# Substitutions in a minibinder against an Alteromonas Arm DNA-binding domain-containing protein

The target was an Arm DNA-binding domain-containing protein from Alteromonas.

Target sequence: MAIKKKITNSSINALKPEDKRLNDTEVSGFHARISPKRRVTYFLYYRHNGRQQNVKLGTHPEITPAQARDAAKMASASIVQGVDPHENKKELKAQEKLARLTTLQAFIELEFEKWYIAKYPKTGERELKNLKVNFPTLLPMQLRDINASLLEKLRTEMFNQKRSNATINRRFTTLKSVLTRAVEWEVIPNHDLRKLKSLKEDNSRVRYLSFDEEARLK

Starting binder sequence: SEEKLKEFIKLYQQLESLLDDFFAYGDKISKEEKQKIIEEMKKVAKEGSKRMKELVPKEKEIKKKHPEINFKLIVELFKFNLDDLKDIIKEN

Predicted starting complex, target first:
């Protein structure tokens, strides 16, 4: 009988070649196999169209036990929805490519920059350099974690640092252009960026002038 | 040297703000107020350029001591701002 225990770094490190297999207690069908050479590979057993199938999730330590469990949960959810992970290898490879573009920096450098410079050849490169200087903490963040609440907080911080309204608006216009394109190119879900569109102020002309006068006087 | 870096970054930010104000409001203020902004930009640009010339030879030291500051990009952006100011002076 195979060992039944939560798959963790501890339980994987204790796994011996003679054990052959470790079955996870949290995710049904999720298991690890160990080879005679101590190579550990993560798998998910499932049933599809009456047949038992087994899909490889990854290899330790290239992925962690936690990452492997998350992959097993995602594959299990797909199976419930009628999608066979084994037959969707091409789609899974496409999803992995998209996941590599999940950070703001990666999206800008790999997809957005070429398009933006081609569209704005005189100013585009400069505007992207400005973005990198002005939003350094956003660059390593996943796009899905960049939301309207965070952006409103950053805007307030710039106001408190006495940046003029014109400067704040310019910095956020470029950032909004990047995030809008990320939605349009389906890199991130629509719902997060609909809140970003509301960052424009209804009476911005009036408040813009008033805000700038206060910032300059202080 | 650290004091000079802080001063340069402040001058860079001041010129950035003045240029952004000029581009946003320049056609909505008097000619006299426009010229006041231009003269302030000239003053900031002159002092900023002086600090930049002193700091650029020390770029490697600055990157080592202050990795959180993208000094190379700030210098490049300051130079773009100087070019914008040159164009504004020619047009006014």
């Amino acid at each position: 009988m195979a060992i039944k225990k939560k798959i963790t770094n501890s339980s994987i490190n204790a796994l011996k070649p003679e054990d052959k297999r470790l079955n996870d207690t949290e995710v049904s069908g999720f298991h690890a196999r160990i080879s005679p050479k101590r190579r550990v590979t993560y798998f998910l057993y499932y049933r599809h169209n009456g047949r038992q199938q087994n899909v490889k999730l990854g290899t330790h330590p290239e992925i962690t036990p936690a990452q492997a469990r998350d992959a097993a949960k995602m594959a299990s959810a797909s199976i419930v929805q009628g999608v066979d992970p084994h037959e969707n290898k091409k789609e899974l490879k496409a999803q992995e490519k998209l996941a590599r573009l999940t950070t703001l920096q990666a999206f800008i450098e790999l997809e957005f920059e070429k398009w933006y410079i081609a569209k704005y050849p005189k100013t585009g490169e400069r505007e992207l350099k400005n973005l990198k200087v002005n939003f350094p903490t956003l660059l390593p963040m996943q796009l899905r974690d960049i939301n309207a609440s965070l952006l409103e907080k950053l805007r307030t911080e710039m106001f408190n640092q006495k940046r003029s309204n014109a400067t704040i608006n310019r910095r956020f216009t470029t950032l909004k252009s990047v995030l809008t394109r990320a939605v349009e190119w389906e890199v991130i879900p629509n719902h997060d960026l609909r809140k970003l569109k509301s960052l424009k102020e209804d009476n911005s002309r009036v408040r813009y002038l008033s805000f700038d006068e206060e910032a300059r006087l202080k | 040297s650290e004091e000079k870096l802080k001063e340069f970054i402040k001058l860079y930010q001041q010129l950035e703000s003045l240029l952004d104000d000029f581009f946003a409001y320049g056609d909505k203020i008097s000619k006299e107020e426009k010229q006041k902004i231009i003269e302030e930009m000239k003053k900031v640009a002159k002092e900023g350029s002086k600090r930049m010339k002193e700091l650029v030879p020390k770029e490697k030291e600055i990157k080592k001591k202050h990795p959180e500051i993208n000094f190379k990009l700030i210098v490049e952006l300051f130079k773009f701002n100087l070019d914008d100011l040159k164009d504004i002076i020619k047009e006014n």

Nothing was measured in the laboratory; every structure and outcome here is a computed prediction.

## Candidate 1: D20N

For D20N, the predicted verdict was strongly destabilizing for binding. In the starting design, Asp20 on binder helix 1 lay against the target's Ala166, Thr167 and Arg170, with a hydrogen bond to the threonine and a salt bridge to the arginine. The variant could not be placed reliably on the target. Asparagine has nearly the same shape and can still form hydrogen bonds, so the missing charge was the likely cause.

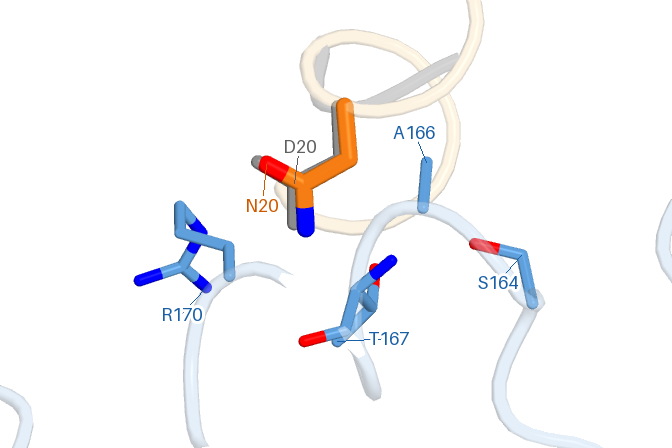
D20N is laid onto the earlier pose, with the old side chain in gray, the new one in orange and target residues Ser164, Ala166, Thr167 and Arg170 in blue. Only one of the repeated predictions is pictured each time, with dashes for its possible hydrogen bonds; the discussion ignores those that don't recur across predictions.

## Candidate 2: E16S

The E16S variant was predicted to bind far more weakly than the incumbent, still the starting design. Binder Glu16, a helical turn from Asp20, rested on target Thr167 and formed salt bridges with Arg170 and Arg171. With serine, no well-defined complex emerged. A short, neutral side chain presumably had neither the reach nor the charge to engage those arginines.

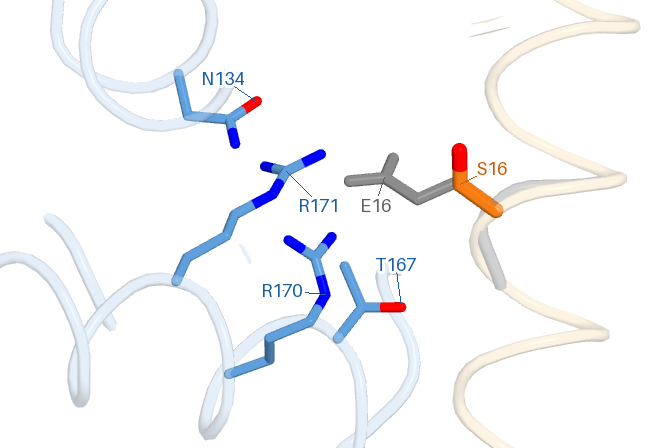
E16S is overlaid on the earlier pose beside target Asn134, Thr167, Arg170 and Arg171.

## Candidate 3: Q13A

Swapping in Q13A left a much weaker predicted binder. Gln13, also on binder helix 1, had lain along target Arg163 and hydrogen-bonded to it, whereas the alanine variant had no dependable binding mode. Glutamine offers an amide oxygen to accept a hydrogen bond and methylenes for packing, and trimming it to a methyl group probably sacrificed both.

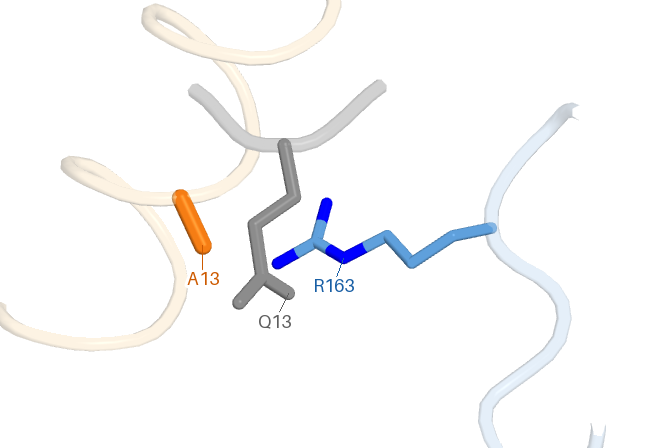
Q13A is shown with target Arg163.

## Candidate 4: Y25W

Honestly, the Y25W mutant looked like a long step backward in the prediction. Tyr25 on binder helix 1 had leaned against target Tyr208, and with tryptophan the binder's placement became uncertain. Keeping an aromatic ring was evidently not enough. The larger indole may have fitted poorly, although the contacts did not establish why.

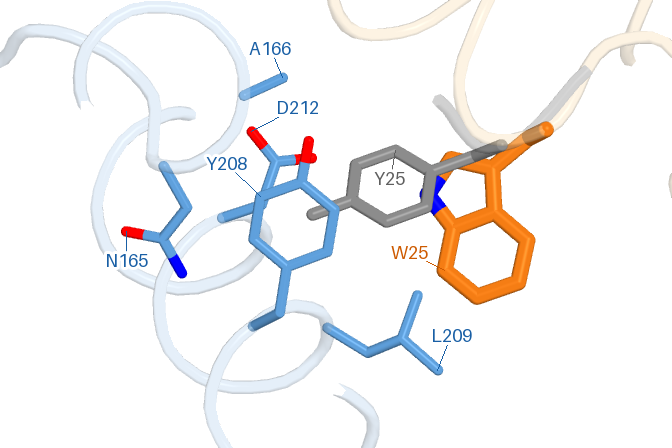
Y25W is superimposed on the earlier pose near target Ala166, Tyr208, Leu209 and Asp212.

## Candidate 5: L77A

The substitution L77A was computed to be severely destabilizing for binding. Leu77 on binder helix 4 had nestled against the target's Lys129, Asn130 and Val133, and the variant gave no convincing pose. Valine and the aliphatic stem of lysine make a good surface for leucine, and alanine was probably too small to cover it.

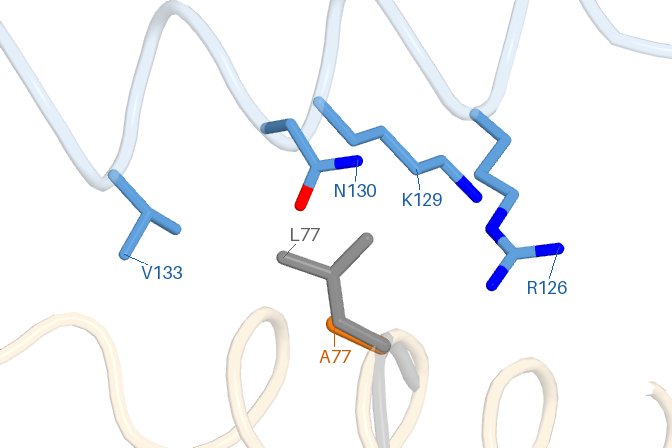
L77A is laid onto the earlier pose with target Arg126, Lys129, Asn130 and Val133.

## Candidate 6: E16D

The E16D variant came out as a far weaker predicted binder than the incumbent. Aspartate kept the charge with which binder Glu16 had paired with target Arg170 and Arg171, yet the complex was no longer well defined. I would infer that reach mattered too, since a carboxylate held one methylene closer to the backbone may fall short of the arginines.

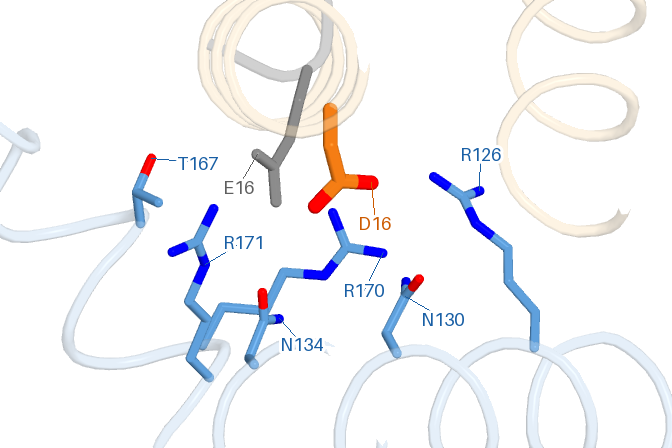
E16D is shown among target Asn130, Asn134, Thr167, Arg170 and Arg171.

## Candidate 7: L73Y

Introducing L73Y left the binder with a much poorer expected hold on the target. Leu73 on binder helix 4 had touched target Lys129 and Val133, sharing that surface with the binder's Leu77. The tyrosine variant found no trustworthy orientation. Its long, rigid ring and hydroxyl may have been awkward where a compact aliphatic group had fitted.

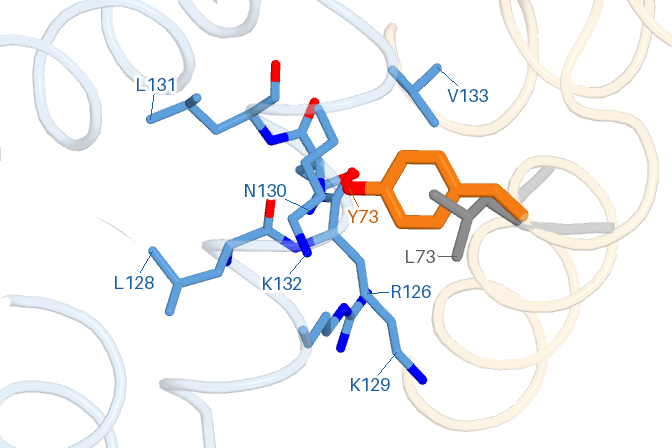
L73Y is overlaid on the earlier pose near target Lys129, Asn130, Lys132 and Val133.

## Candidate 8: L77E

Frankly, the modelled L77E mutant looked like a major setback. Binder Leu77's packing against target Lys129, Asn130 and Val133 gave way to an uncertain pose, even though a nearby lysine might seem to invite an acid. Taken with the alanine result, this suggested that the position needed nonpolar bulk, perhaps because partly burying a carboxylate is costly.

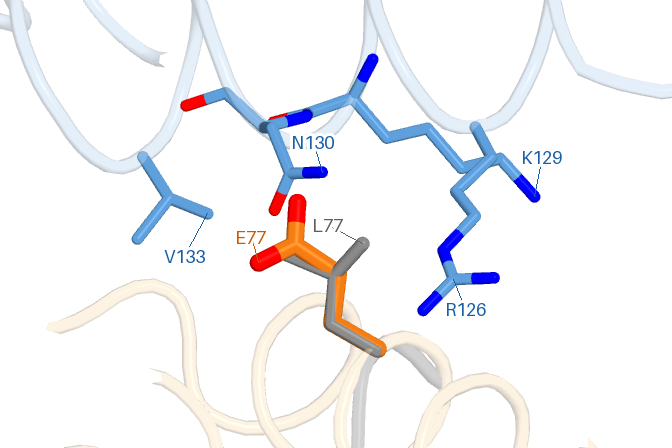
L77E is superimposed on the earlier pose beside target Arg126, Lys129, Asn130 and Val133.

## Candidate 9: D21K

For D21K, the computed verdict was a large loss of binding. Asp21 on binder helix 1 had made a hydrogen bond to target Ser164, and the lysine variant could not be positioned with confidence. Protonated lysine cannot accept such a bond, and its positive charge was probably unwelcome on this arginine-rich stretch of the target.

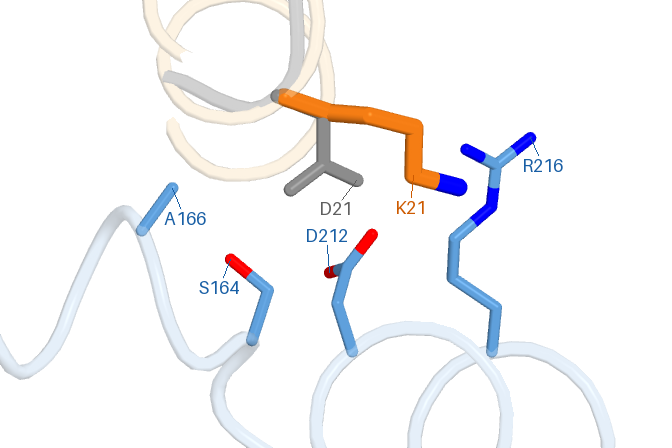
D21K is laid onto the earlier pose with target Ser164, Ala166, Asp212 and Arg216.

## Candidate 10: D84W

The D84W variant was predicted to be a far weaker binder than the incumbent, so the starting design again stayed in place. Asp84 on binder helix 4 had formed a salt bridge with target Arg126, while the variant yielded no reliable complex. Tryptophan can stack on arginine, but the lost charge, the added bulk or both apparently outweighed any such benefit.

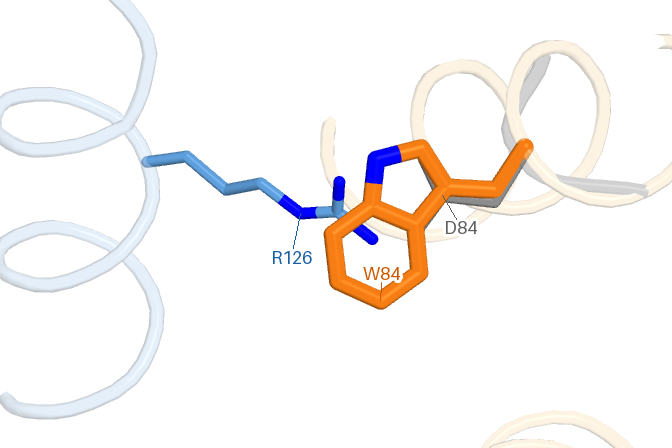
D84W is overlaid on the earlier pose next to target Arg126.

## Candidate 11: K10E

Swapping in K10E gave a stronger predicted binder, which became the incumbent. Lys10 on binder helix 1 had made no persistent contact with the target, whereas Glu10 formed a salt bridge with target Arg163. The pose shifted, and binder Tyr25 lost its packing against target Tyr208. The new ion pair, perhaps helped by removing a positive charge near the arginine, seemed to more than repay that loss.

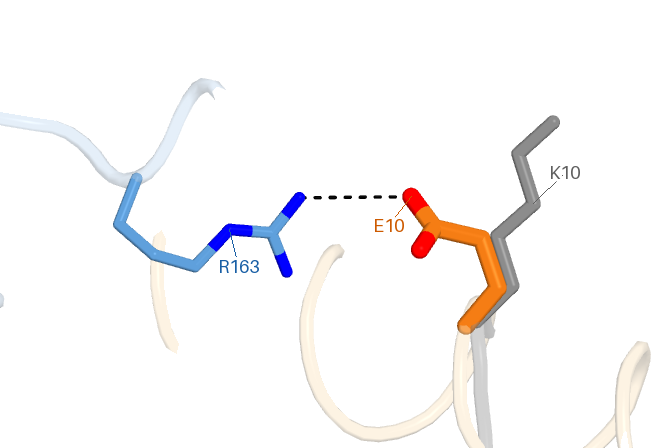
K10E is shown with target Arg163, the old binder laid onto the new pose.

## Candidate 12: E33L

In truth, the E33L mutant looked like a wash in predicted binding against the K10E incumbent, and it was not carried forward. Neither glutamate nor leucine at this position on binder helix 2 made a lasting contact with the target, although the pose moved. That lack of engagement may explain why so different a side chain mattered so little.

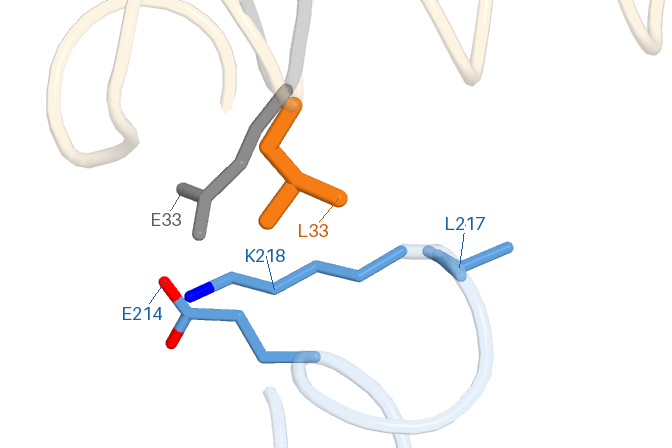
E33L is shown near target Glu214, Leu217 and Lys218, the old binder laid onto the new pose.

## Candidate 13: E16L

The substitution E16L was predicted to be strongly destabilizing for binding. In the incumbent, binder Glu16 still touched target Thr167 and bridged to Arg170 and Arg171; with leucine there was no credible pose. Leucine offered bulk without charge, aspartate charge without length, and serine neither. The simplest reading was that the site needed a carboxylate at glutamate's reach.

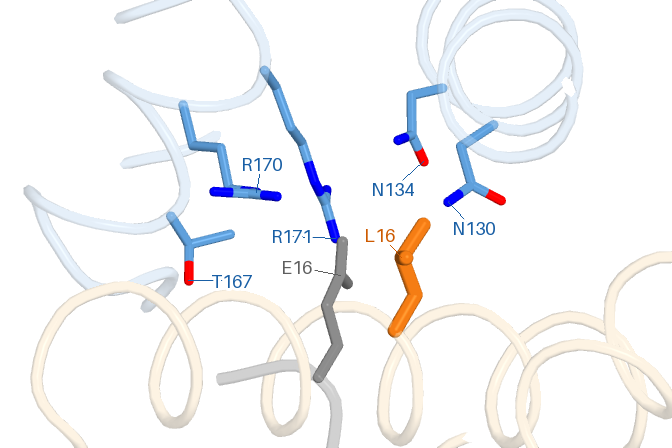
E16L is shown among target Asn130, Asn134, Thr167, Arg170 and Arg171.

## Candidate 14: F80D

The F80D variant was a stronger predicted binder than the incumbent, and the substitution was kept alongside K10E. Phe80 on binder helix 4 had rested against target Arg126, and Asp80 did the same in a shifted pose, so the contacts alone did not explain the gain. Electrostatic attraction to the arginine was plausible, although no salt bridge from Asp80 was evident at this stage.

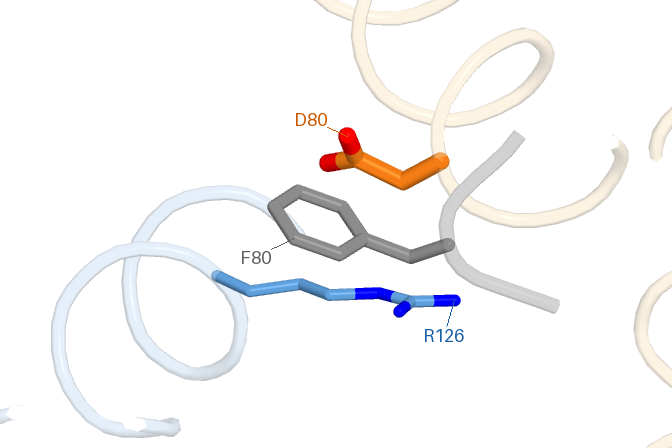
F80D is shown beside target Arg126.

## Candidate 15: S17D

Adding S17D strengthened the expected binding, and it joined K10E and F80D in the incumbent. Ser17 on binder helix 1 had offered only a hydrogen bond to target Thr167. Asp17 preserved that bond, packed against the target's Arg163 and Ser164, formed a salt bridge with Arg163 and hydrogen-bonded to the Ser164 backbone. Binder Glu16 also gained packing against target Arg170. The short carboxylate seemed well suited to this junction of loop and helix, where a positive charge and hydrogen-bond donors lay close together.

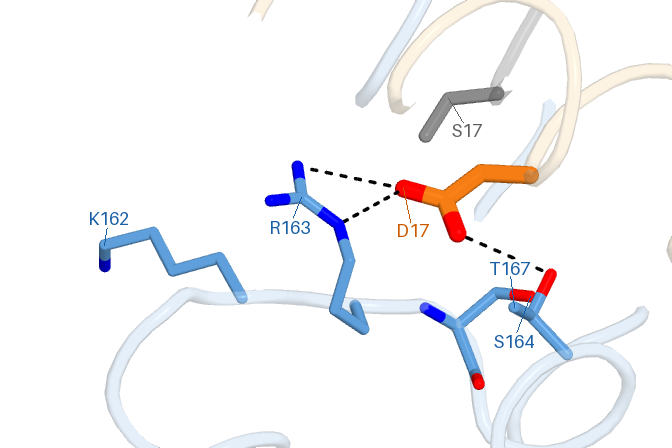
S17D is shown with target Lys162, Arg163, Ser164 and Thr167.

## Candidate 16: D20L

Honestly, the D20L mutant looked like a large step backward in modelled binding, and it was dropped. Binder Leu20 still touched target Thr167 and Arg170, but the aspartate's hydrogen bond, salt bridge and contact with Ala166 were gone. The pose shifted, with binder Glu16 losing its packing against target Thr167 and Arg170, and binder Tyr25 parting from target Arg207. As with asparagine, filling the space apparently could not replace the charge.

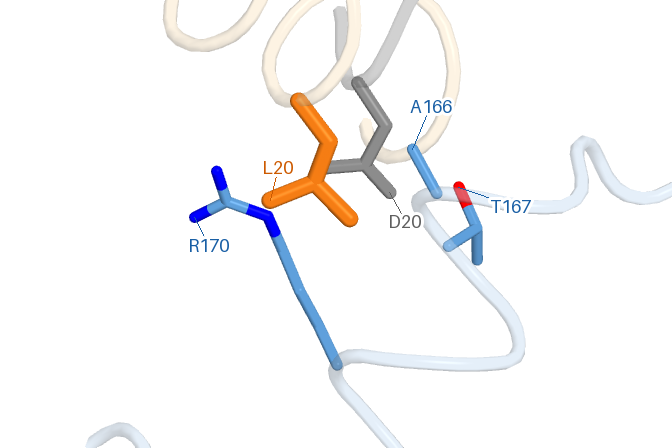
D20L is shown beside target Ala166, Thr167 and Arg170.

## The final design and what the target wants

The best design carried K10E/S17D/F80D. It was predicted to bind far better than the starting design, with a confidently modelled interface.

Final binder sequence: SEEKLKEFIELYQQLEDLLDDFFAYGDKISKEEKQKIIEEMKKVAKEGSKRMKELVPKEKEIKKKHPEINFKLIVELFKDNLDDLKDIIKEN

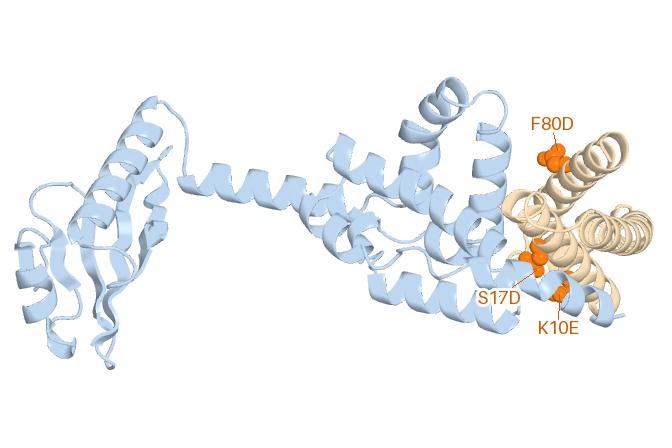
The whole final complex is shown with the target in pale blue, the binder in pale orange and the K10E/S17D/F80D side chains as orange spheres.

The predictions favored acidic side chains placed precisely against the target's arginines, and every retained substitution introduced one. On binder helix 1, Glu10, Gln13 and Asp17 gathered around target Arg163, while binder Asp21 hydrogen-bonded to target Ser164. Binder position 16 appeared to need glutamate's charge and length for target Arg170 and Arg171, and position 20 an aspartate for target Thr167 and Arg170.

On binder helix 4, the predictions favored leucines at 73 and 77 against target Lys129 and Val133, and aspartates at 80 and 84, both salt-bridged to target Arg126 in the final model. Binder Ile74, Glu76 and Asn81 also made contacts here but were never varied. Back on helix 1, tyrosine was preferred to tryptophan at position 25, and in the final model it again touched target Tyr208, along with Arg207 and Phe211.

The predictions disfavored neutralizing or reversing the interface acids, shortening binder Gln13 or Glu16, and putting larger aromatics at 25 or 73. Nor was negative charge welcome everywhere: binder position 77 accepted neither glutamate nor alanine, which suggested that even this basic target needed its nonpolar patch covered by a substantial hydrophobic side chain.